The target is an acyl carrier protein from Clostridia.

Target sequence: MELEKIREILVEQLGVSEDEIDLNSSLTDDLGADSLDLVELVMAMEQEFDIEIHDEDAENIQTVGDAVNYVKEKAL

Starting antibody Fv, numbered sequentially along each chain: VH: EVQLVESGGSVVQPGRALRLSCAASGITLRVIESYWVRQAPGKGLEWLGVILELINTTYYADSVKGRFTISRDNSKNTLYLQMNSLRIEDTAVYYCAKRLGDGDDPHNYTTVWGQGTTVTVSS VL: QSVLTQPRSVSGSPGQSVTISCTGTSSDVRLFRRLSWYQQHPGKAPKFMIYDVSKRASGVPDRFSGSKSGNTASLIISGLQAEDEADYYCSSFAKGFPLVFGGGTQLTVL

In silico complex, binder last:
């Protein structure tokens, strides 16, 4: 499940608890990701889901839900 | 070699608007953040705002929020600072800066600065 | 609204070591996660010196080093040289403050 895997990545990289993560959570404002954390997230998503995320697509990944939706769309 | 060149600084009257540009060349690394910083004569560095490039999100310092807007034109590798309702206290040297990172190792990065452009707000 | 505090000035003699401190508000542990140091000579743009608290930027002499202890980061300059006379700024990321600067420290080499 895409959400479960993304939640695991966020817990590992940001040190947040699973309880802090929902689909509406802003990666920066709610979860405290800095710019380098965002780069690491994109790289982890590419590796976990075996996808390539171009910079223009990454622009639209601002919430946990955005990340989940992006991965679901690429799996189709 | 990465170079950032600011332009658009001038002498203007209070209440006027001004747009600064920051043209980038030689960038071969991922741009992580782009930001504007100013320095009033004899004062320290004051952060104005930043674009988190990966998610295209902007943040502003309270001192300029609502008056200043950061934008970019990626086709021209140019960052902009639109400054509205200028005040005498906006007089400063304005720098652009970019944090550049290795896409294979996000723990290796550098920050490059332009040489600045001077804005003077005077009646 | 700086959340990073630096002494206004520090001085040292050639060949000595000096330390410039950068102290944060106590509640935000993120201030010292990716703290950077910049050097600025008069009339010049800031120069990227130290990042992630203790990593030297490319081309920076190894007499510049960084560390942290508790709520304070330190820039240490050993073997002080006349060219080190400059202003030094710490800078970091914090939740709600994607970039903050300390007030700056003027280093004088006597």
């Amino acid at each position: 499940m895409e959400l479960e895997k993304i939640r695991e990545i966020l817990v590992e990289q940001l040190g947040v608890s699973e309880d802090e993560i929902d689909l509406n959570s802003s990666l920066t404002d709610d979860l405290g990701a800095d710019s380098l954390d965002l780069v690491e997230l994109v790289m982890a998503m590419e590796q976990e889901f075996d996808i390539e995320i171009h910079d223009e697509d990454a622009e639209n990944i601002q919430t946990v839900g955005d990340a989940v939706n992006y991965v679901k769309e690429k799996a189709l | 070699e990465v170079q950032l060149v600011e332009s658009g600084g001038s002498v203007v009257q209070p209440g006027r608007a001004l747009r600064l540009s920051c043209a980038a060349s030689g960038i071969t690394l991922r741009v992580i953040e782009s930001y504007w910083v100013r320095q009033a004569p004899g004062k320290g560095l004051e952060w104005l705002g930043v674009i988190l490039e990966l998610i295209n999100t902007t943040y502003y310092a309270d001192s300029v929020k609502g008056r200043f807007t950061i934008s970019r034109d990626n086709s021209k590798n140019t960052l902009y600072l639109q400054m509205n309702s200028l005040r005498i206290e906006d007089t400063a040297v304005y720098y652009c800066a970019k944090r550049l990172g290795d896409g294979d190792d996000p723990h290796n990065y550098t920050t490059v600065w332009g040489q600045g452009t001077t804005v003077t707000v005077s009646s | 609204q700086s959340v990073l505090t630096q002494p206004r000035s520090v001085s040292g003699s050639p060949g000595q070591s000096v330390t410039i401190s950068c102290t944060g508000t106590s509640s935000d542990v993120r201030l010292f996660r990716r703290l950077s140091w910049y050097q600025q000579h008069p009339g010049k743009a800031p120069k990227f010196m130290i990042y992630d608290v203790s990593k030297r930027a490319s081309g920076v002499p190894d007499r510049f080093s960084g560390s942290k202890s508790g709520n304070t980061a330190s820039l240490i300059i050993s073997g002080l040289q006349a060219e080190d006379e400059a202003d030094y700024y710490c800078s970091s990321f914090a939740k709600g403050f994607p970039l903050v600067f300390g007030g700056g420290t003027q280093l004088t080499v006597l």

All structures and effects on binding described here are computed predictions rather than measurements.

## Design 1: VH E33→D/VL F97→P

The VH E33→D/VL F97→P variant is predicted to bind the target better and becomes the baseline. In CDR-H1, the shorter aspartate preserves the glutamate's hydrogen bond and close contact with target S35. In CDR-L3, proline rests against target T28, whereas phenylalanine had no lasting contact. VL R34 also gains a salt bridge to target E40, and VL G96 a backbone hydrogen bond to target G32. Proline may favorably shape the loop, but the contributions of the two mutations cannot be separated.

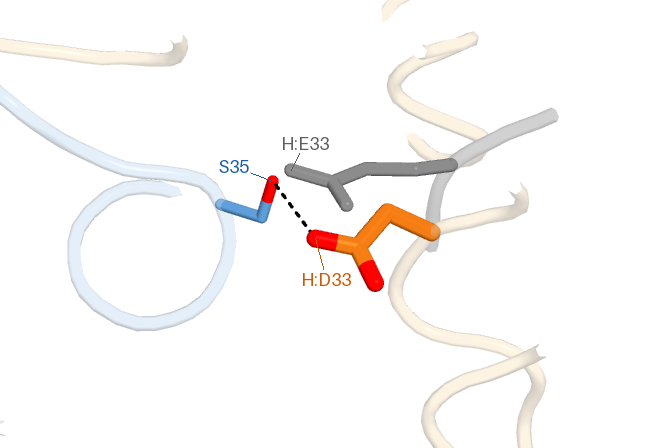
VH E33→D beside target S35, with the old side chain in gray, the new one in orange and target residues in blue. In every panel, a dashed line is a polar contact in that particular model; the text goes by what most predictions agree on, which may be fewer bonds.

## Design 2: VH N56→V

When VH N56→V is modeled, the stability of the complex is essentially unaffected, and the baseline stands. Valine lies against target E59 as asparagine did, suggesting that this CDR-H2 contact does not depend on a polar side chain.

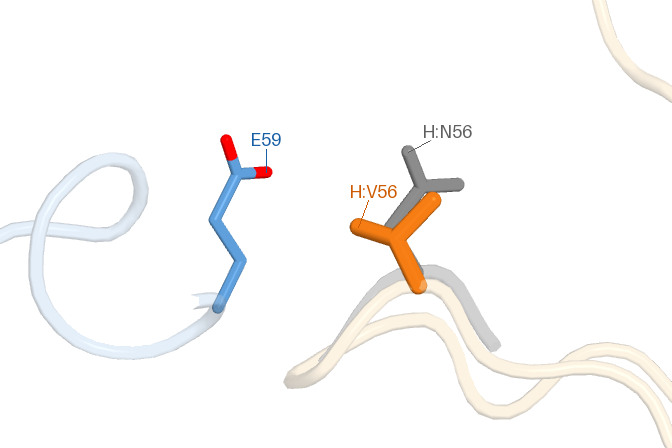
VH N56→V beside target E59.

## Design 3: VH L54→V

With VH L54→V, the binder is expected to engage the target about as before, so leucine stays. In CDR-H2, valine retains the hydrophobic contacts with target L38 and V39 but no longer reaches A58. New hydrogen bonds to target Q62, from VH T57 and the backbone of VH I55, may offset that loss.

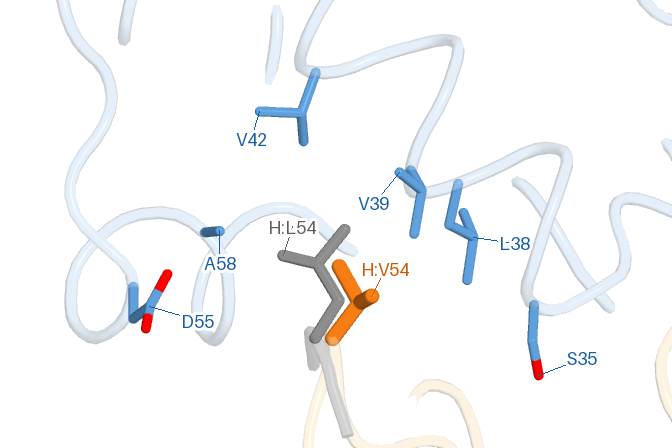
VH L54→V among target S35, L38, V39, V42, D55 and A58.

## Design 4: VL R34→K

As a result of VL R34→K, predicted affinity is lost, and the mutation is rejected. This CDR-L1 arginine forms salt bridges with target D34, D37 and E40 while lying against D34 and L36. Lysine still pairs with the aspartates but gives up the E40 bridge and the packing, and the backbone bond between VL G96 and target G32 disappears. Charge alone seems insufficient here, perhaps because arginine's broad guanidinium group also covers surface.

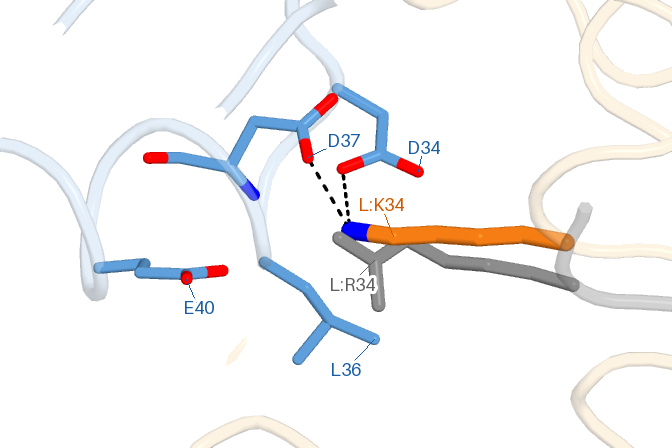
VL R34→K with target D34, L36, D37 and E40.

## Design 5: VL R33→K

The VL R33→K variant shows essentially unchanged predicted binding and is not adopted. Lysine keeps the salt bridge to target D37 and exchanges the one to D34 for a hydrogen bond to the backbone of target Q13. This position appears more tolerant than its neighbor, possibly because its arginine supplies charge without comparable packing.

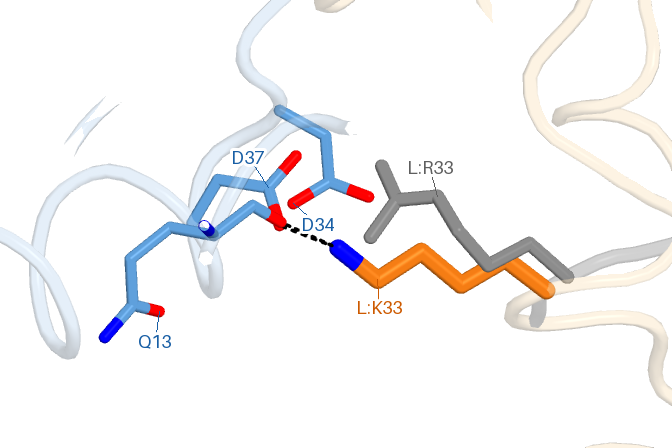
VL R33→K with target Q13, D34 and D37.

## Design 6: VH P106→L

The VH P106→L mutant looks like a step backward in the prediction and is set aside. Proline in CDR-H3 sits against target E40 and M43, and leucine extends that footprint to L36 and V39. However, the adjacent VH H107 loses its hydrogen bond to target E40. The proline ring may hold the loop in a shape that matters more than added hydrophobic contact.

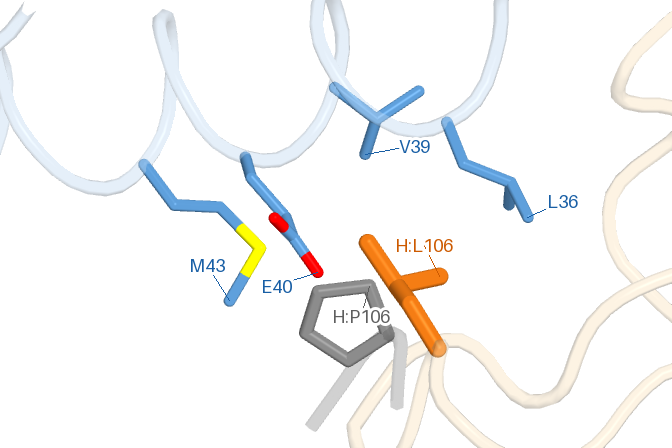
VH P106→L with target L36, V39, E40 and M43.

## Design 7: VH G103→Y

The VH G103→Y variant is worth keeping: it is predicted to bind better and becomes the baseline. The CDR-H3 glycine made no persistent contact, and tyrosine only grazes target M43. Elsewhere, VH R72 gains a salt bridge to target E59, while VL G96 loses its backbone bond to target G32. These contacts do not clearly explain the gain, although replacing glycine could restrain the loop.

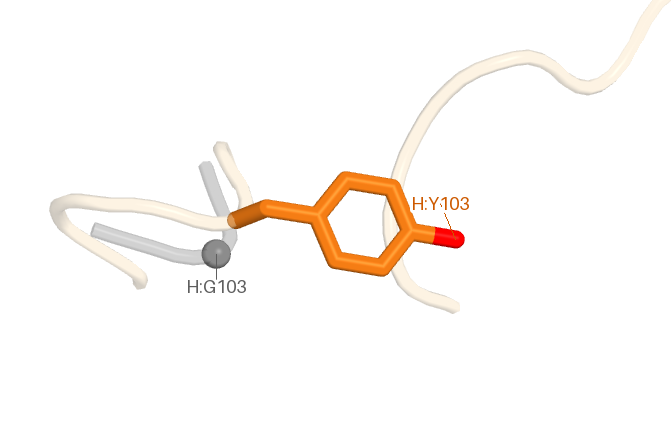
VH G103→Y, with no target residue near enough to be drawn.

## Design 8: VH I55→N

When VH I55→N is modeled, the complex is about as stable as the baseline, which is retained. Isoleucine in CDR-H2 leans on target L38, whereas the polar asparagine lies against E59. Contacts of VH L54 with target V39 and of VH N56 with target E59 lapse, as does the VH R72 salt bridge. The contacts leave it unclear why these losses cost so little.

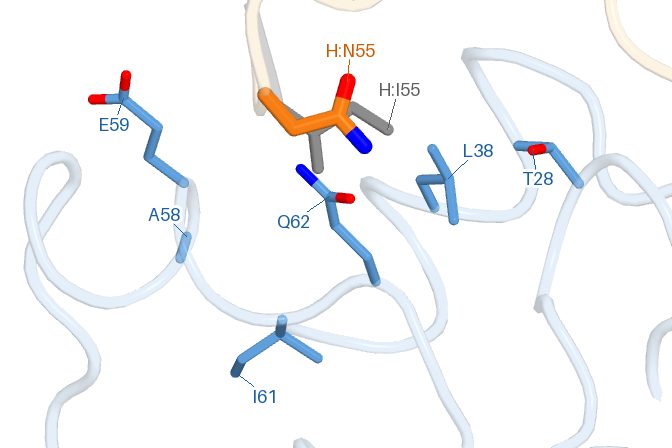
VH I55→N among target T28, L38, A58, E59, I61 and Q62.

## Design 9: VH N56→H

Carrying VH N56→H, the binder is expected to bind much as before, and asparagine remains. Histidine maintains contact with target E59 and adds a hydrogen bond to it. VH I55 also meets target E59, and the VL G96 backbone bond returns, but VH L54 loses target V42 and VH R72 its salt bridge. Together with the valine result, this suggests that position 56 is permissive.

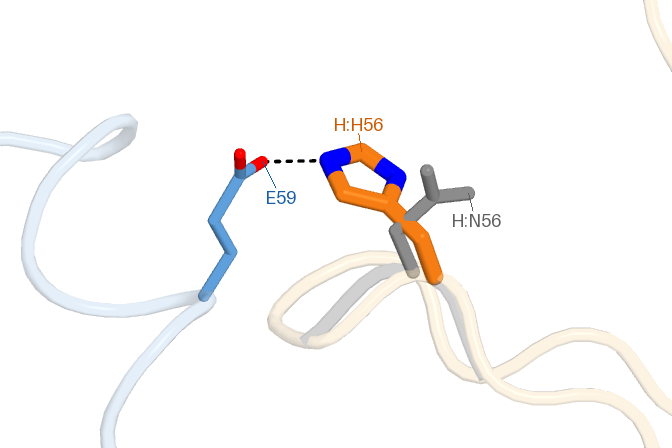
VH N56→H beside target E59.

## Design 10: VL P98→R

As a result of VL P98→R, predicted affinity is gained, and this design becomes the baseline. The CDR-L3 proline had no stable contact, while arginine just reaches target D29. VH L52 now meets target S35 and VH T57 hydrogen bonds to target Q62, although the VH Y59 bond to target D29 and the VH R72 bridge are lost. A positive charge near an acidic residue plausibly helps, even without a salt bridge at this stage.

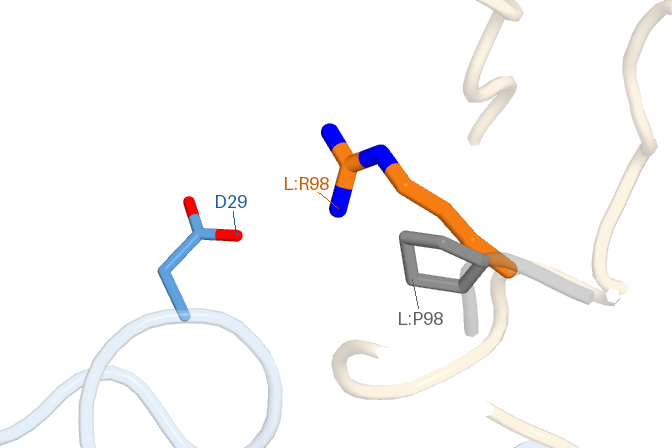
VL P98→R beside target D29.

## Design 11: VH D104→N

The VH D104→N variant shows about the same computed binding, leaving the baseline in place. Both side chains merely brush target M43 from CDR-H3. Removing a negative charge might seem useful against an acidic protein, but this one is probably too peripheral to matter.

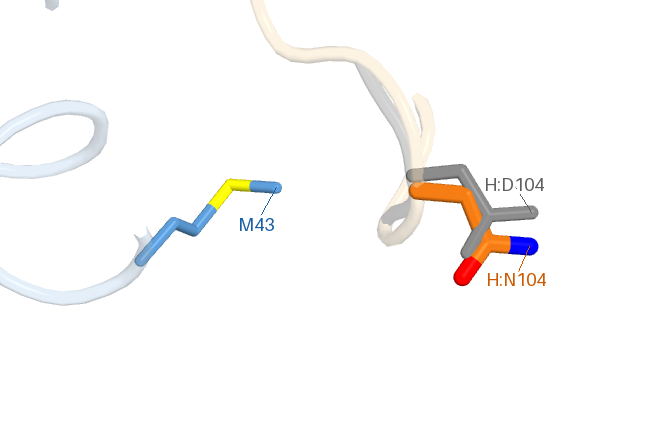
VH D104→N beside target M43.

## Design 12: VL G96→I

The VL G96→I mutant looks like a large step backward in the model and is discarded. The CDR-L3 glycine lightly contacts target T28, G32, A33 and D34. Isoleucine presses against G32 and D34, while VL P97 loses target T28 and VH L52 loses target S35. VH Y59 and R72 regain their bonds to target D29 and E59, evidently without compensating. A branched side chain probably prevents close approach to this target loop, or disfavors a backbone shape open to glycine.

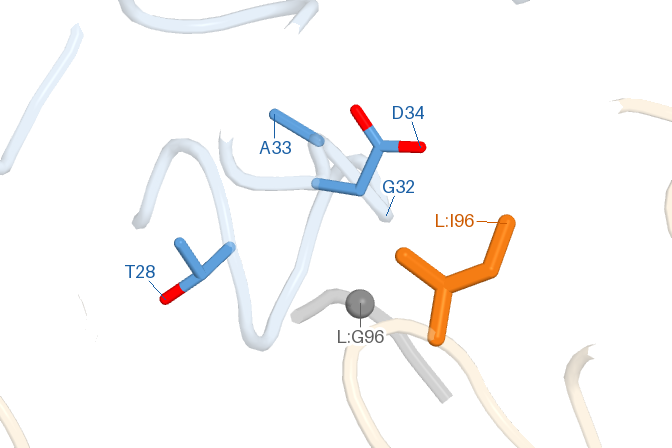
VL G96→I against target T28, G32, A33 and D34.

## Design 13: VH P106→K

The VH P106→K variant is dropped, as it is predicted to bind worse. Proline contacts target V39 and M43 in this baseline, whereas lysine contacts E40 and M43 without forming a salt bridge. VH H107 loses its packing against target E40 and, as with leucine, its hydrogen bond. That chemically different replacements share this effect supports a role for proline in positioning the histidine.

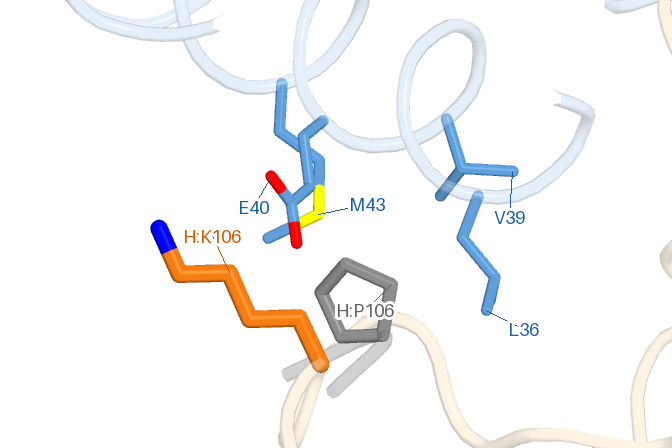
VH P106→K with target L36, V39, E40 and M43.

## Design 14: VH L52→V

When VH L52→V is modeled, the complex is stabilized, giving a new baseline. Valine in CDR-H2 touches target S35 as leucine did, and VL R98 now forms a salt bridge with target D29. The smaller side chain may let the surfaces settle enough for this charge pair to close.

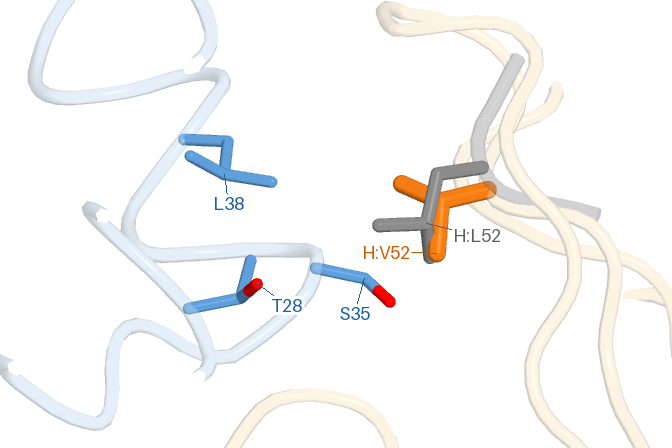
VH L52→V with target T28, S35 and L38.

## Design 15: VH R30→W

With VH R30→W, the binder is expected to bind less readily, so arginine stays. Both CDR-H1 side chains lie against target V39, and VH I32 gains contact with that valine, so the contacts do not account for the decline. Lost charge may contribute, since the arginine paired with target D55 in the starting design, although that bridge is absent from this baseline.

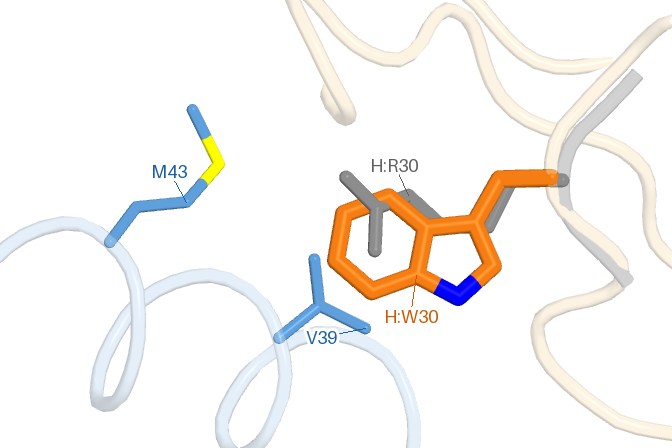
VH R30→W with target V39 and M43.

## Design 16: VH V52→Q/D104→L

As a result of VH V52→Q/D104→L, predicted affinity falls, and neither mutation is kept. Glutamine still meets target S35, and leucine, like aspartate, only skims target M43. VH Y59 moves its hydrogen bond from target T28 to D29. VH P106 gains contact with target L36 as VH R99 loses it, and VL F93 loses target D34. Crowding by the longer glutamine would fit the earlier preference for valine over leucine, but neither mutation is tested alone.

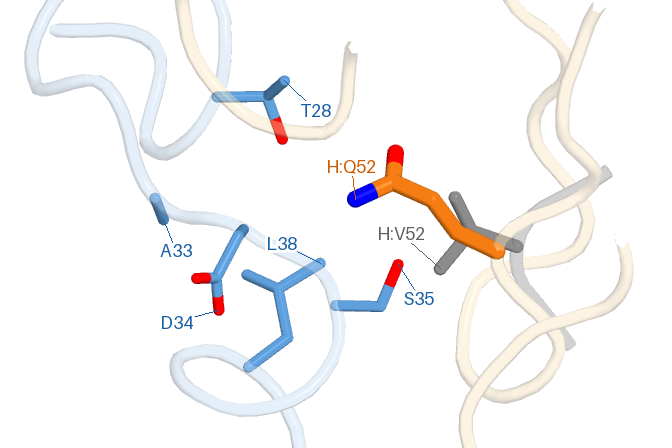
VH V52→Q among target T28, A33, D34, S35 and L38.

## Design 17: VH R30→G/Y59→P

The VH R30→G/Y59→P variant shows far poorer predicted binding and is rejected. Glycine abandons target V39, and proline in CDR-H2 loses the tyrosine's packing and hydrogen bond with target T28. The salt bridge from VL R98 to target D29 also breaks. VH L54 gains a backbone bond to target E59 and VH I55 a contact with target Q62, apparently too little to compensate. Either mutation, or both, could be responsible.

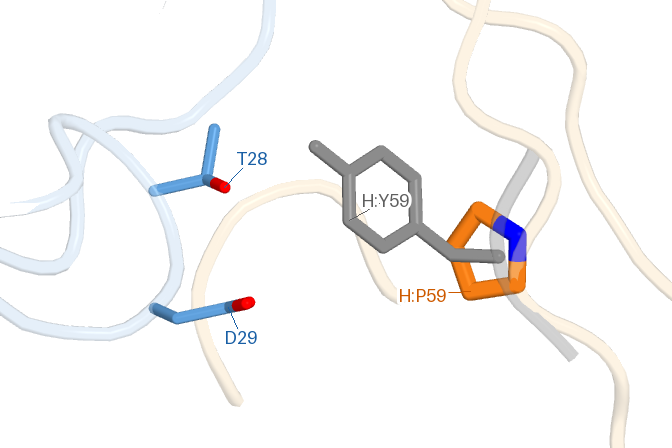
VH Y59→P with target T28 and D29.

## The resulting binder

The best overall is design 14, which carries VH E33→D/L52→V/G103→Y and VL F97→P/P98→R. It is predicted to bind far better than the starting antibody, and its interface is modeled with confidence.

Final sequence: VH: EVQLVESGGSVVQPGRALRLSCAASGITLRVIDSYWVRQAPGKGLEWLGVIVELINTTYYADSVKGRFTISRDNSKNTLYLQMNSLRIEDTAVYYCAKRLGDYDDPHNYTTVWGQGTTVTVSS VL: QSVLTQPRSVSGSPGQSVTISCTGTSSDVRLFRRLSWYQQHPGKAPKFMIYDVSKRASGVPDRFSGSKSGNTASLIISGLQAEDEADYYCSSFAKGPRLVFGGGTQLTVL

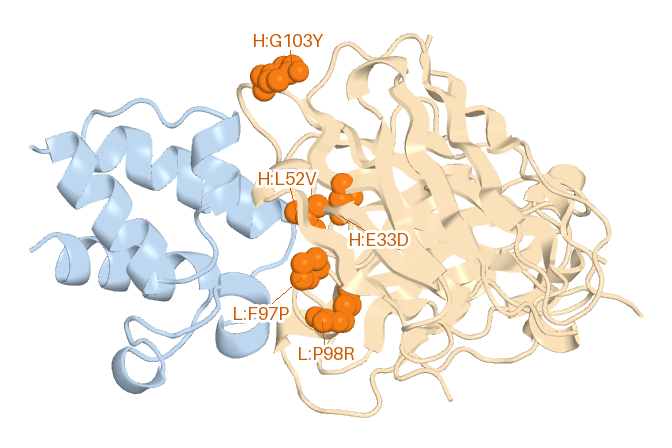
The final complex, with the target in pale blue, the binder in pale orange and side chains that differ from the start as orange spheres.

## What the target favors

The predictions favor positive side chains facing the target's aspartates. VL R33 and R34 pair with target D34 and D37, and VL R98 with target D29. Lysine serves at VL 33, but arginine is preferred at VL 34, where it also covers target L36.

The neighboring helical surface takes largely nonpolar contacts: VH I32, R99 and Y109 at target L36, and VH L54 at target L38, V39, V42 and A58. Target S35 suits compact partners, with VH D33 supplying a hydrogen bond and VH V52 preferred to leucine. VH Y59 and VL P97 cover target T28, while VH P106 appears to position H107 against target E40. Tyrosine is favored over glycine at VH 103, for uncertain reasons.

The substitutions tried at VH 54, 55 and 56, and asparagine at VH 104, make little predicted difference. The models argue most strongly against bulk at VL G96 and against removing VH R30 and Y59 together. They also disfavor replacing VH P106, tryptophan at VH 30, and the combination of glutamine at VH 52 with leucine at VH 104. Added hydrophobic contact alone does not ensure a predicted gain, particularly where it disturbs neighboring interactions.